# Minibinder substitutions against an endonuclease domain-containing protein

Target, an endonuclease domain-containing protein or one domain of it: MKTRLYNTVHQTSFRKQLRNNPTLAEARLWYFLRGGKVGAKFRRQYGVGDYVLDFYSPELRLAIEVDGDSHFSVEGQEHDSVRAEFLETRGIQVIRFTNREVLEVCDEVVEVIREMVRELKR

Starting minibinder: DLQKRIAAVKVRIRGAQFNLRQAKRRIKRALRRLKAAGASKKARKKFKKKAKKIIKAHKKHIKKLKKLLKKLEALQ

This is the structural model for those sequences.
């Protein structure tokens, strides 16, 4: 979520609001990810090139991102294709959850992550 | 309760899609290793045919989950 940093004038209050929304769901998911609780160590706000990953496990090369529902539109996914190719070239897998999923069915989200961690560590 | 079941199936579809991506990556790496090891064009074609069947199975599983999701959504 680094893309709007240099629009720093007061257009930035709009971007700050977008950052704050993922921050709420990020905090909830972090409670379950921190301390290696899902079977692998994750770091927050991990920088790779010009991009920042919400959560990243270096051991697994697995990134977990929490995005707003509007960011899962077809248009949003098409504009992210350059970022996705950059990360894939570096061997980084990205899994995305919506804010709604994290806030409403968090236990199920955490269980999916645990299964993926177990699978990747075999 | 129905909405929770719908959300759970959606999360599981995301898990299955992740598995499909992992399978595609493993297949891509294996094809690269065959090519680097000097595998013939015929051998690489045979591998691609086998890999296509594996990907098809993953897609079939995802389709089944999507059918279940539609069925649950129709009950709302």
């Amino acid at each position: 979520m680094k893309t709007r940093l240099y629009n720093t004038v007061h257009q930035t209050s709009f971007r700050k609001q977008l950052r704050n929304n993922p921050t709420l769901a990020e905090a909830r998911l972090w409670y379950f990810l921190r301390g290696g609780k899902v079977g692998a160590k994750f770091r927050r706000q991990y920088g790779v090139g010009d991009y920042v990953l919400d959560f990243y496990s270096p051991e697994l090369r697995l990134a977990i991102e929490v995005d707003g529902d509007s960011h899962f539109s077809v248009e949003g996914q098409e504009h992210d294709s350059v970022r996705a190719e950059f990360l894939e070239t570096r061997g980084i897998q990205v899994i995305r959850f919506t804010n709604r999923e994290v806030l409403e069915v968090c236990d199920e989200v955490v269980e999916v992550i645990r299964e993926m961690v177990r699978e990747l560590k075999r | 309760d129905l909405q929770k079941r719908i959300a759970a199936v959606k999360v599981r579809i995301r898990g299955a899609q992740f598995n499909l991506r992992q399978a595609k990556r493993r297949i891509k790496r294996a094809l690269r290793r065959l090519k680097a090891a000097g595998a013939s064009k015929k051998a690489r074609k045979k591998f691609k045919k086998k890999a296509k069947k594996i990907i098809k199975a993953h897609k079939k599983h995802i389709k089944k989950l999507k059918k279940l999701l539609k069925k649950l959504e129709a009950l709302q």

Every structure here was computed, and every statement about binding rests on those predictions, not on measurement.

## 1. R14K, F18Y, R25E

This mutant changed the binder's first helix, where Arg14 grazed target Arg96, Glu101 and Met116, Phe18 lay against Leu62, Gln93, Ile95 and Met116, and Arg25 rested on Gln93. It far outperformed the starting design in silico and became the reference, the design on which further substitutions were made.

Lys14 packed against target Ile95 and Phe97, hydrogen-bonded to the Arg96 backbone and formed a salt bridge with Glu101. Tyr18 kept the old contacts except Ile95, while Glu25 had no lasting partner. Binder Val11 and Arg12 also gained packing on target Glu108. Lysine's fit looked like a plausible contributor, but the gain could not be assigned to any one substitution.

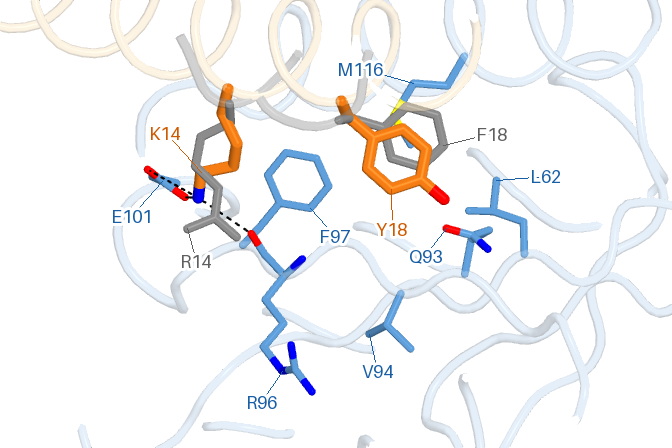
F18Y and R14K near target Gln93, Arg96, Phe97, Glu101 and Met116, with old side chains gray, new ones orange and target residues blue. Throughout, dashed lines are the polar contacts of just the one model drawn; the text follows the consensus of the predictions, so the two can differ.

## 2. K14Q

Glutamine replaced binder Lys14, which touched target Ile95, Arg96, Phe97 and Glu101. Predicted binding was weaker, and lysine stayed.

Gln14 kept the backbone hydrogen bond and the Ile95 contact but lost Phe97 and the Glu101 salt bridge, and binder Tyr18 left target Leu62 and Gln93. Being shorter and neutral, glutamine probably could do only part of lysine's job.

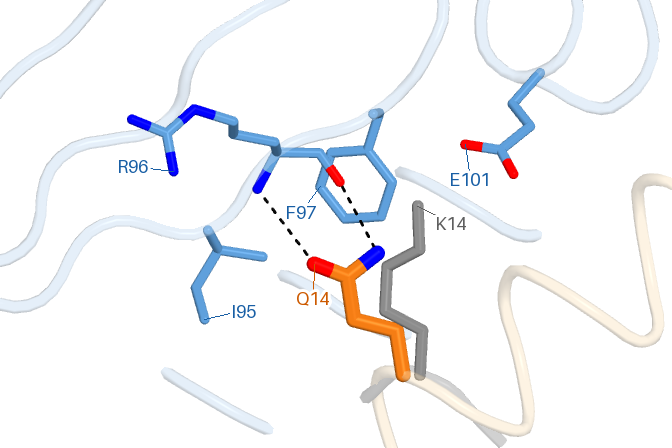
K14Q with target Ile95, Arg96, Phe97 and Glu101.

## 3. V11H, Y18W, N19Y

Binder Val11 sat among target Glu101, Glu108, Val109 and Val112, Tyr18 met Leu62, Gln93 and Met116, and Asn19 brushed Glu115, Met116 and Glu119. By the model, this mutant was far less likely to bind, and it was dropped.

No reliable pose emerged. Each substitution added bulk, so crowding was possible, but their effects could not be separated.

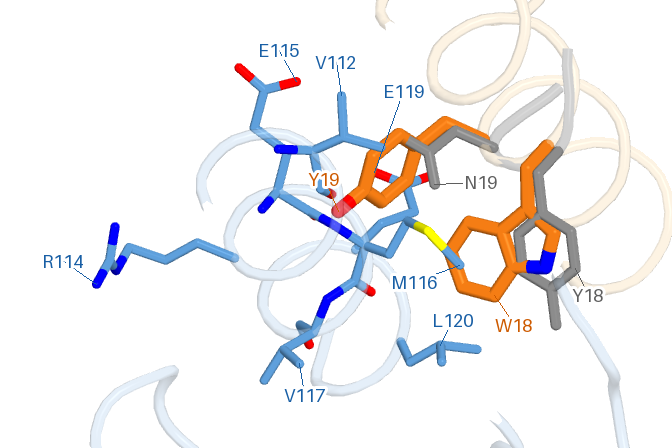
N19Y and Y18W overlaid on the reference pose, near target Glu115, Met116, Glu119 and Leu120.

## 4. G15L

Binder Gly15, lacking a side chain, made only slight contact with target Ile95 and Val112. With leucine there, predicted binding was stronger, and this mutant became the reference.

Leu15 packed against Val112, Glu115 and Met116 on a target helix. Binder Tyr18 traded target Leu62 and Gln93 for Glu119 and a hydrogen bond to the Met116 backbone, and binder Arg12 reached target Val112. Leucine likely filled an empty hydrophobic space, and it also favors a helix more than glycine does.

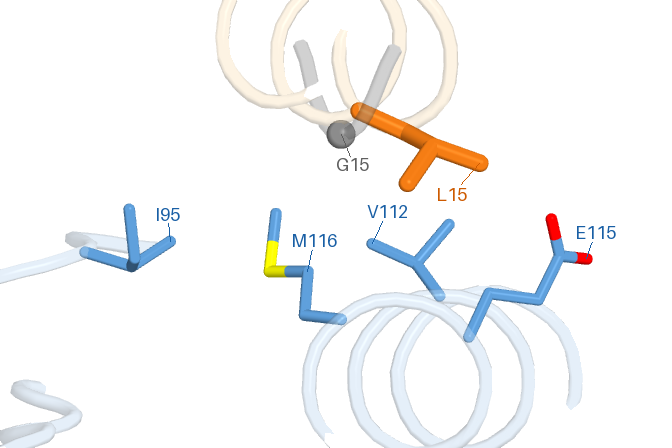
G15L with target Ile95, Val112, Glu115 and Met116.

## 5. Q3Y

Near the binder's N-terminus, Gln3 only skimmed target Arg100 and Glu104. Tyrosine left predicted binding essentially unchanged and was not adopted.

Tyr3 lay against both residues and hydrogen-bonded to Arg100. Such contacts at the rim may have been too exposed to water to add much.

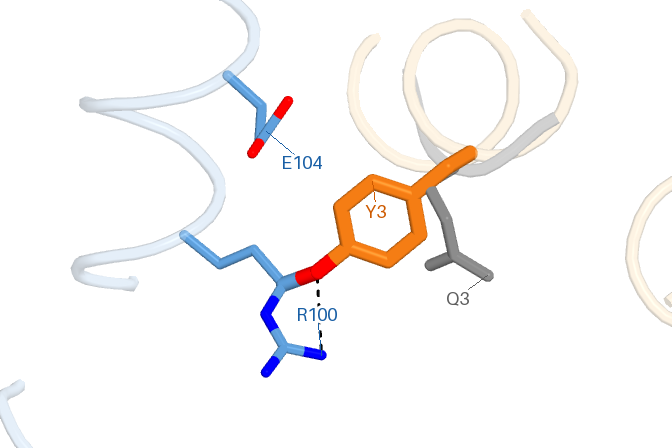
Q3Y with target Arg100 and Glu104.

## 6. V11I

Binder Val11, nestled among target Phe97, Glu101, Glu108, Val109 and Val112, was lengthened to isoleucine. The mutant underperformed the reference in silico by a wide margin, so valine remained.

Ile11 kept those neighbors and added target Val105, while binder Arg12 stopped packing on target Glu108. The site may have been too snug for another carbon, though the contacts hardly explained so large a loss.

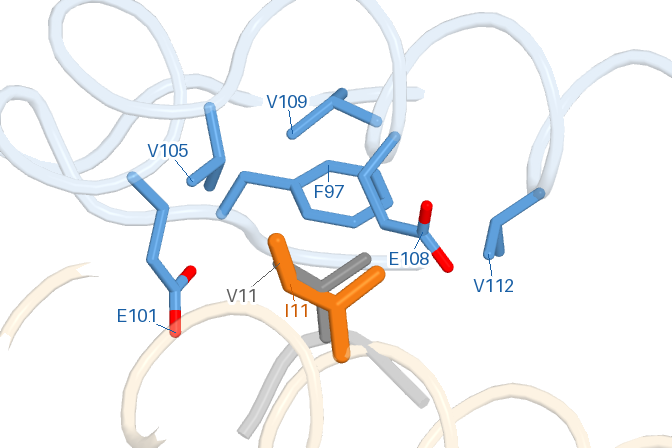
V11I with target Phe97, Glu101, Val105, Glu108, Val109 and Val112.

## 7. N19H

Histidine took the place of binder Asn19, which lay just within reach of target Glu119. The model rated this mutant less likely to bind, and the reference stood.

His19 gained a hydrogen bond to Glu119, so the contacts did not account for the decline.

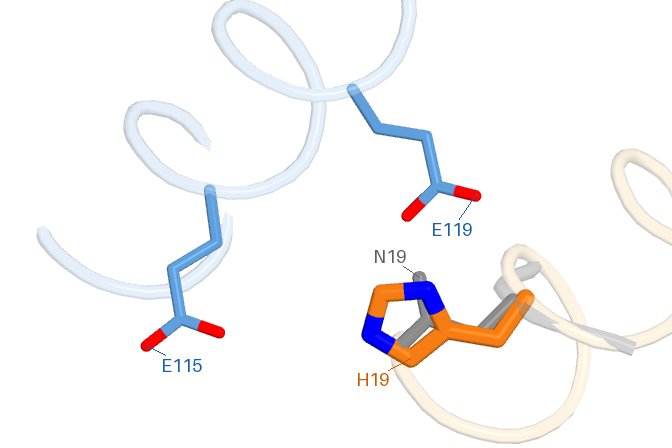
N19H with target Glu115 and Glu119.

## 8. Y18F

This substitution removed the hydroxyl of binder Tyr18, a residue that packed against target Ile95, Met116, Glu119 and Leu120 and hydrogen-bonded to the Met116 backbone. Predicted binding was much weaker, and tyrosine was retained.

The model could not place the mutant with confidence. The starting design had docked with phenylalanine here, but in the reference the hydroxyl probably helped anchor the ring against the target helix.

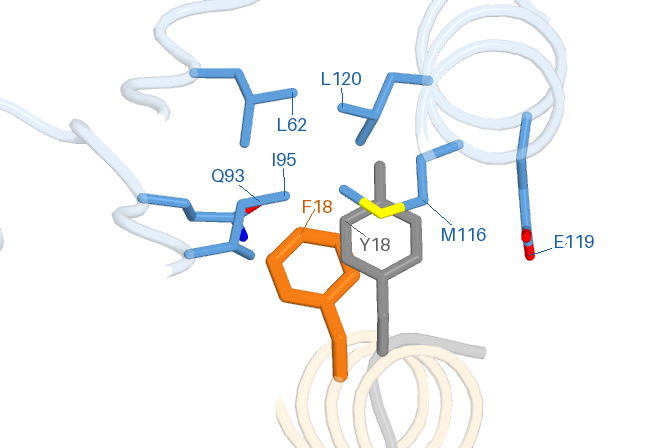
Y18F with target Leu62, Gln93, Ile95, Met116, Glu119 and Leu120.

## 9. K10R, V11I, Y18F

Binder Lys10 grazed target Glu101, Val11 occupied the site by Phe97, Val109 and Val112, and Tyr18 was hydrogen-bonded to Met116. In silico, the combination badly underperformed the reference and was set aside.

Arg10 sat near the like-charged target Arg100, and Ile11 kept valine's neighbors. Phe18 had no hydrogen bond and touched target Leu62 and Gln93 again, while binder Arg12 lost its hold on target Glu108 and Val112. V11I and Y18F had each been costly alone, so any penalty from Arg10 remained uncertain.

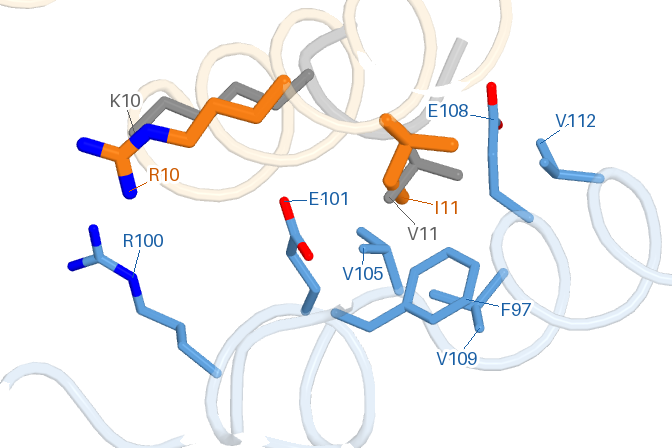
V11I and K10R with target Phe97, Arg100, Glu101, Glu108, Val109 and Val112.

## 10. R12H, K14M, Q22L

Binder Arg12 formed salt bridges with target Glu108 and Glu115, Lys14 bonded to Arg96 and Glu101, and Gln22 hydrogen-bonded to Gln93 while resting on Glu119. Predicted binding fell far below that of the reference, and none of the substitutions was kept.

His12 made only a hydrogen bond to Glu108. Met14 packed along target Ile95, Arg96 and Phe97 without lysine's polar bonds, and Leu22 kept only Glu119. Removing positive charges opposite an acidic surface probably hurt, though no substitution was isolated.

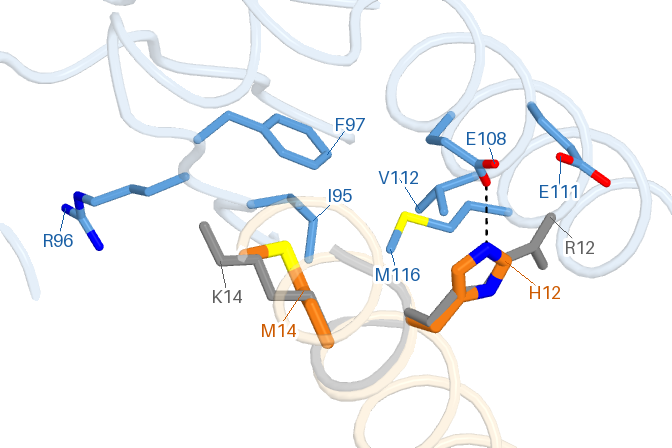
K14M and R12H with target Ile95, Arg96, Phe97, Glu108 and Val112.

## 11. V11K

Lysine was placed at binder position 11, where valine touched target Phe97, Val109 and Val112 as well as Glu101 and Glu108. This mutant was much less likely to bind, according to the model, and was discarded.

The binder took a different pose, in which Lys11 had no consistent partner. Despite the nearby glutamates, the site seemed to suit a small nonpolar group better than a long, charged one.

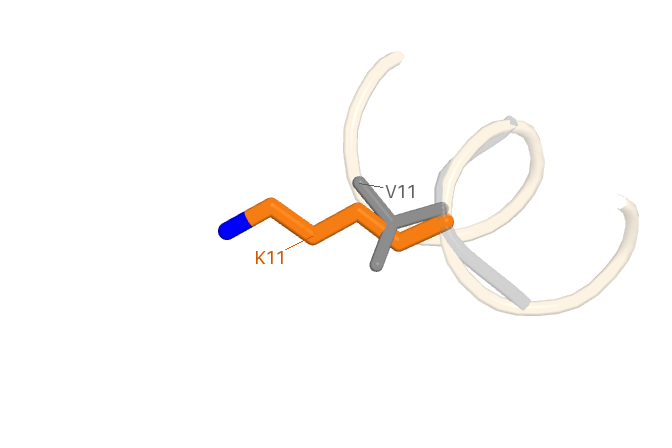
V11K with the reference binder overlaid on the mutant's pose and no target residue near enough to draw.

## 12. L15V

Binder Leu15, which lay against target Val112, Glu115 and Met116, was shortened to valine. Predicted binding weakened sharply, so leucine stayed.

No dependable pose was found. Since even glycine had allowed docking, lost reach alone was an unlikely cause. Valine branches next to the backbone, which may have fitted poorly here and is less favorable in a helix.

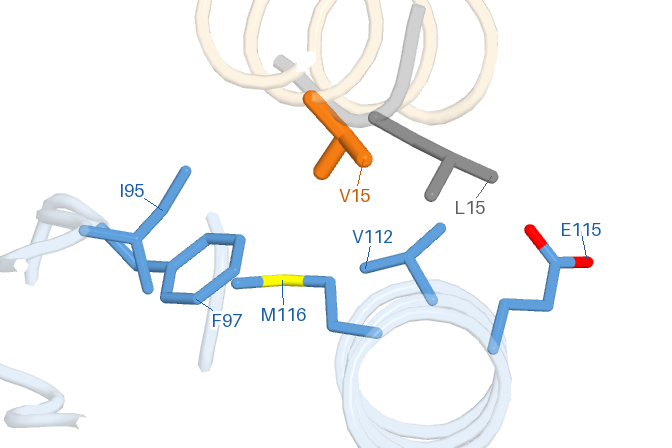
L15V with target Ile95, Phe97, Val112, Glu115 and Met116.

## 13. K14Y

Tyrosine replaced binder Lys14, which ran along target Arg96 and Phe97, bonding to the Arg96 backbone and to Glu101. The mutant greatly underperformed in silico and was not carried forward.

Its placement on the target was uncertain. A rigid, neutral ring could not supply the salt bridge and was perhaps too broad to lie against the target strand.

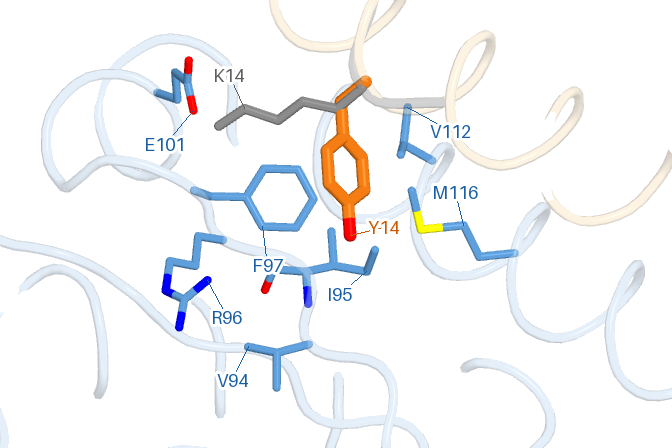
K14Y overlaid on the reference pose, near target Ile95, Arg96, Phe97 and Glu101.

## 14. K10Y, K14L, Y18D

In the reference, binder Lys10 brushed target Glu101, Lys14 paired with that same glutamate, and Tyr18 covered Ile95, Met116, Glu119 and Leu120. The model made this mutant far less likely to bind, leaving the reference in place.

It yielded no trustworthy pose. Aspartate would have brought negative charge to a largely nonpolar patch beside target Glu119, and leucine could not pair with Glu101, but the share of each substitution was unknown.

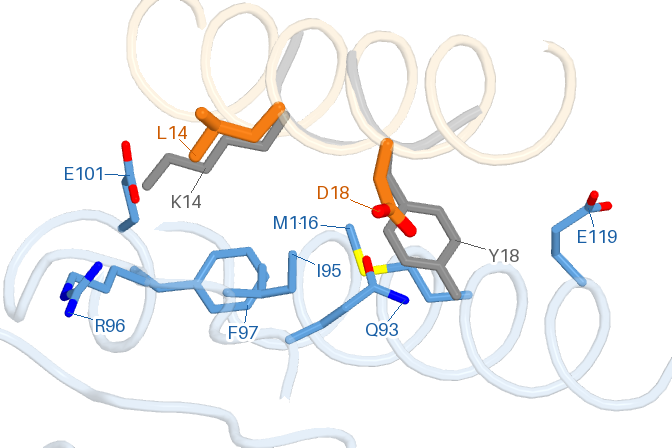
Y18D and K14L overlaid on the reference pose, near target Ile95, Arg96, Phe97, Glu101, Met116 and Glu119.

## 15. K14L

Here leucine alone replaced binder Lys14, the partner of target Arg96, Phe97 and Glu101. Predicted binding was far weaker, and lysine was kept.

The model again settled on no clear pose, so this substitution could have sufficed for the previous result. Together with glutamine and tyrosine, it suggested that the position needed a slender chain with a positive tip.

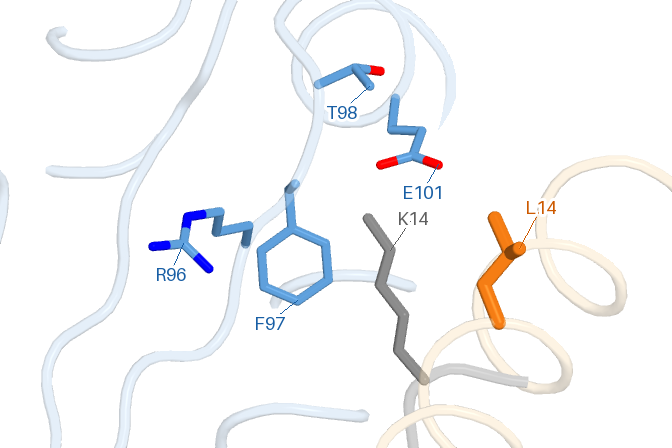
K14L with target Arg96, Phe97, Thr98 and Glu101.

## 16. Q3Y, Y18M, R26D

Binder Gln3 skimmed target Arg100 and Glu104, Tyr18 packed around Met116 and bonded to its backbone, and Arg26 formed a salt bridge with Glu119 close to the like-charged Arg122. This mutant underperformed heavily in silico and was not adopted.

Tyr3 touched target Glu104, and Asp26 paired with Arg122 instead of Glu119. Met18 kept Met116, Glu119 and Leu120 but lost Ile95 and the hydrogen bond, while binder Arg21 gained a hydrogen bond to target Gln93. Given the Y18F result, losing tyrosine was a likely cause, although R26D was never tested alone.

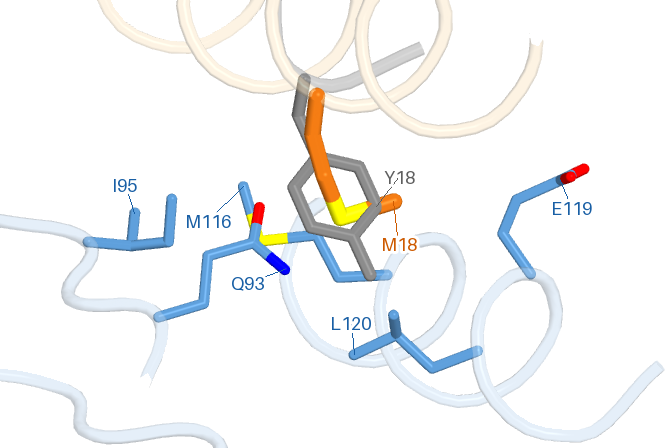
Y18M with target Gln93, Ile95, Met116, Glu119 and Leu120.

## Best design and the target's preferences

The best design was mutant 4, carrying R14K, G15L, F18Y and R25E. It far outperformed the start in silico, and its interface was predicted with confidence.

Final sequence: DLQKRIAAVKVRIKLAQYNLRQAKERIKRALRRLKAAGASKKARKKFKKKAKKIIKAHKKHIKKLKKLLKKLEALQ

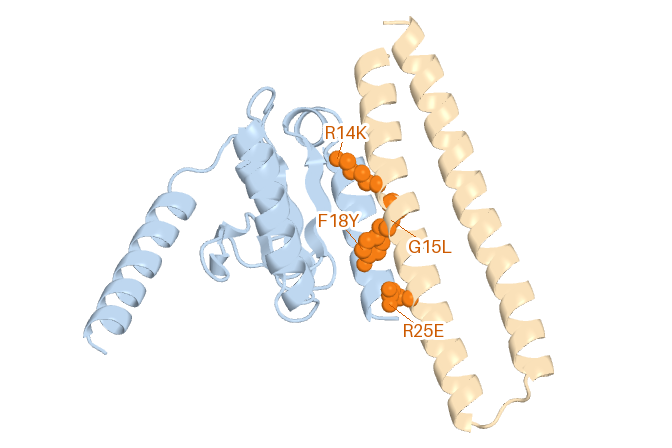
The whole final complex, with the target pale blue, the binder pale orange and side chains that differ from the start as orange spheres.

The predictions favored an interface carried by binder positions 11, 14, 15 and 18. They preferred a compact valine at 11 against target Phe97, Val109 and Val112, and lysine at 14 to link the Arg96 backbone with Glu101. Leucine suited position 15, over target Val112 and Met116, and tyrosine suited 18, where it both packed and hydrogen-bonded to the Met116 backbone. Binder Arg12, Gln22 and Arg26 added polar contacts with target Glu108, Glu115, Gln93 and Glu119, though none was varied alone.

The predictions disfavored larger or charged side chains at 11, neutral ones at 14, valine at 15 and loss of the hydroxyl at 18. New hydrogen bonds at the rim, from positions 3 and 19, brought no predicted gain.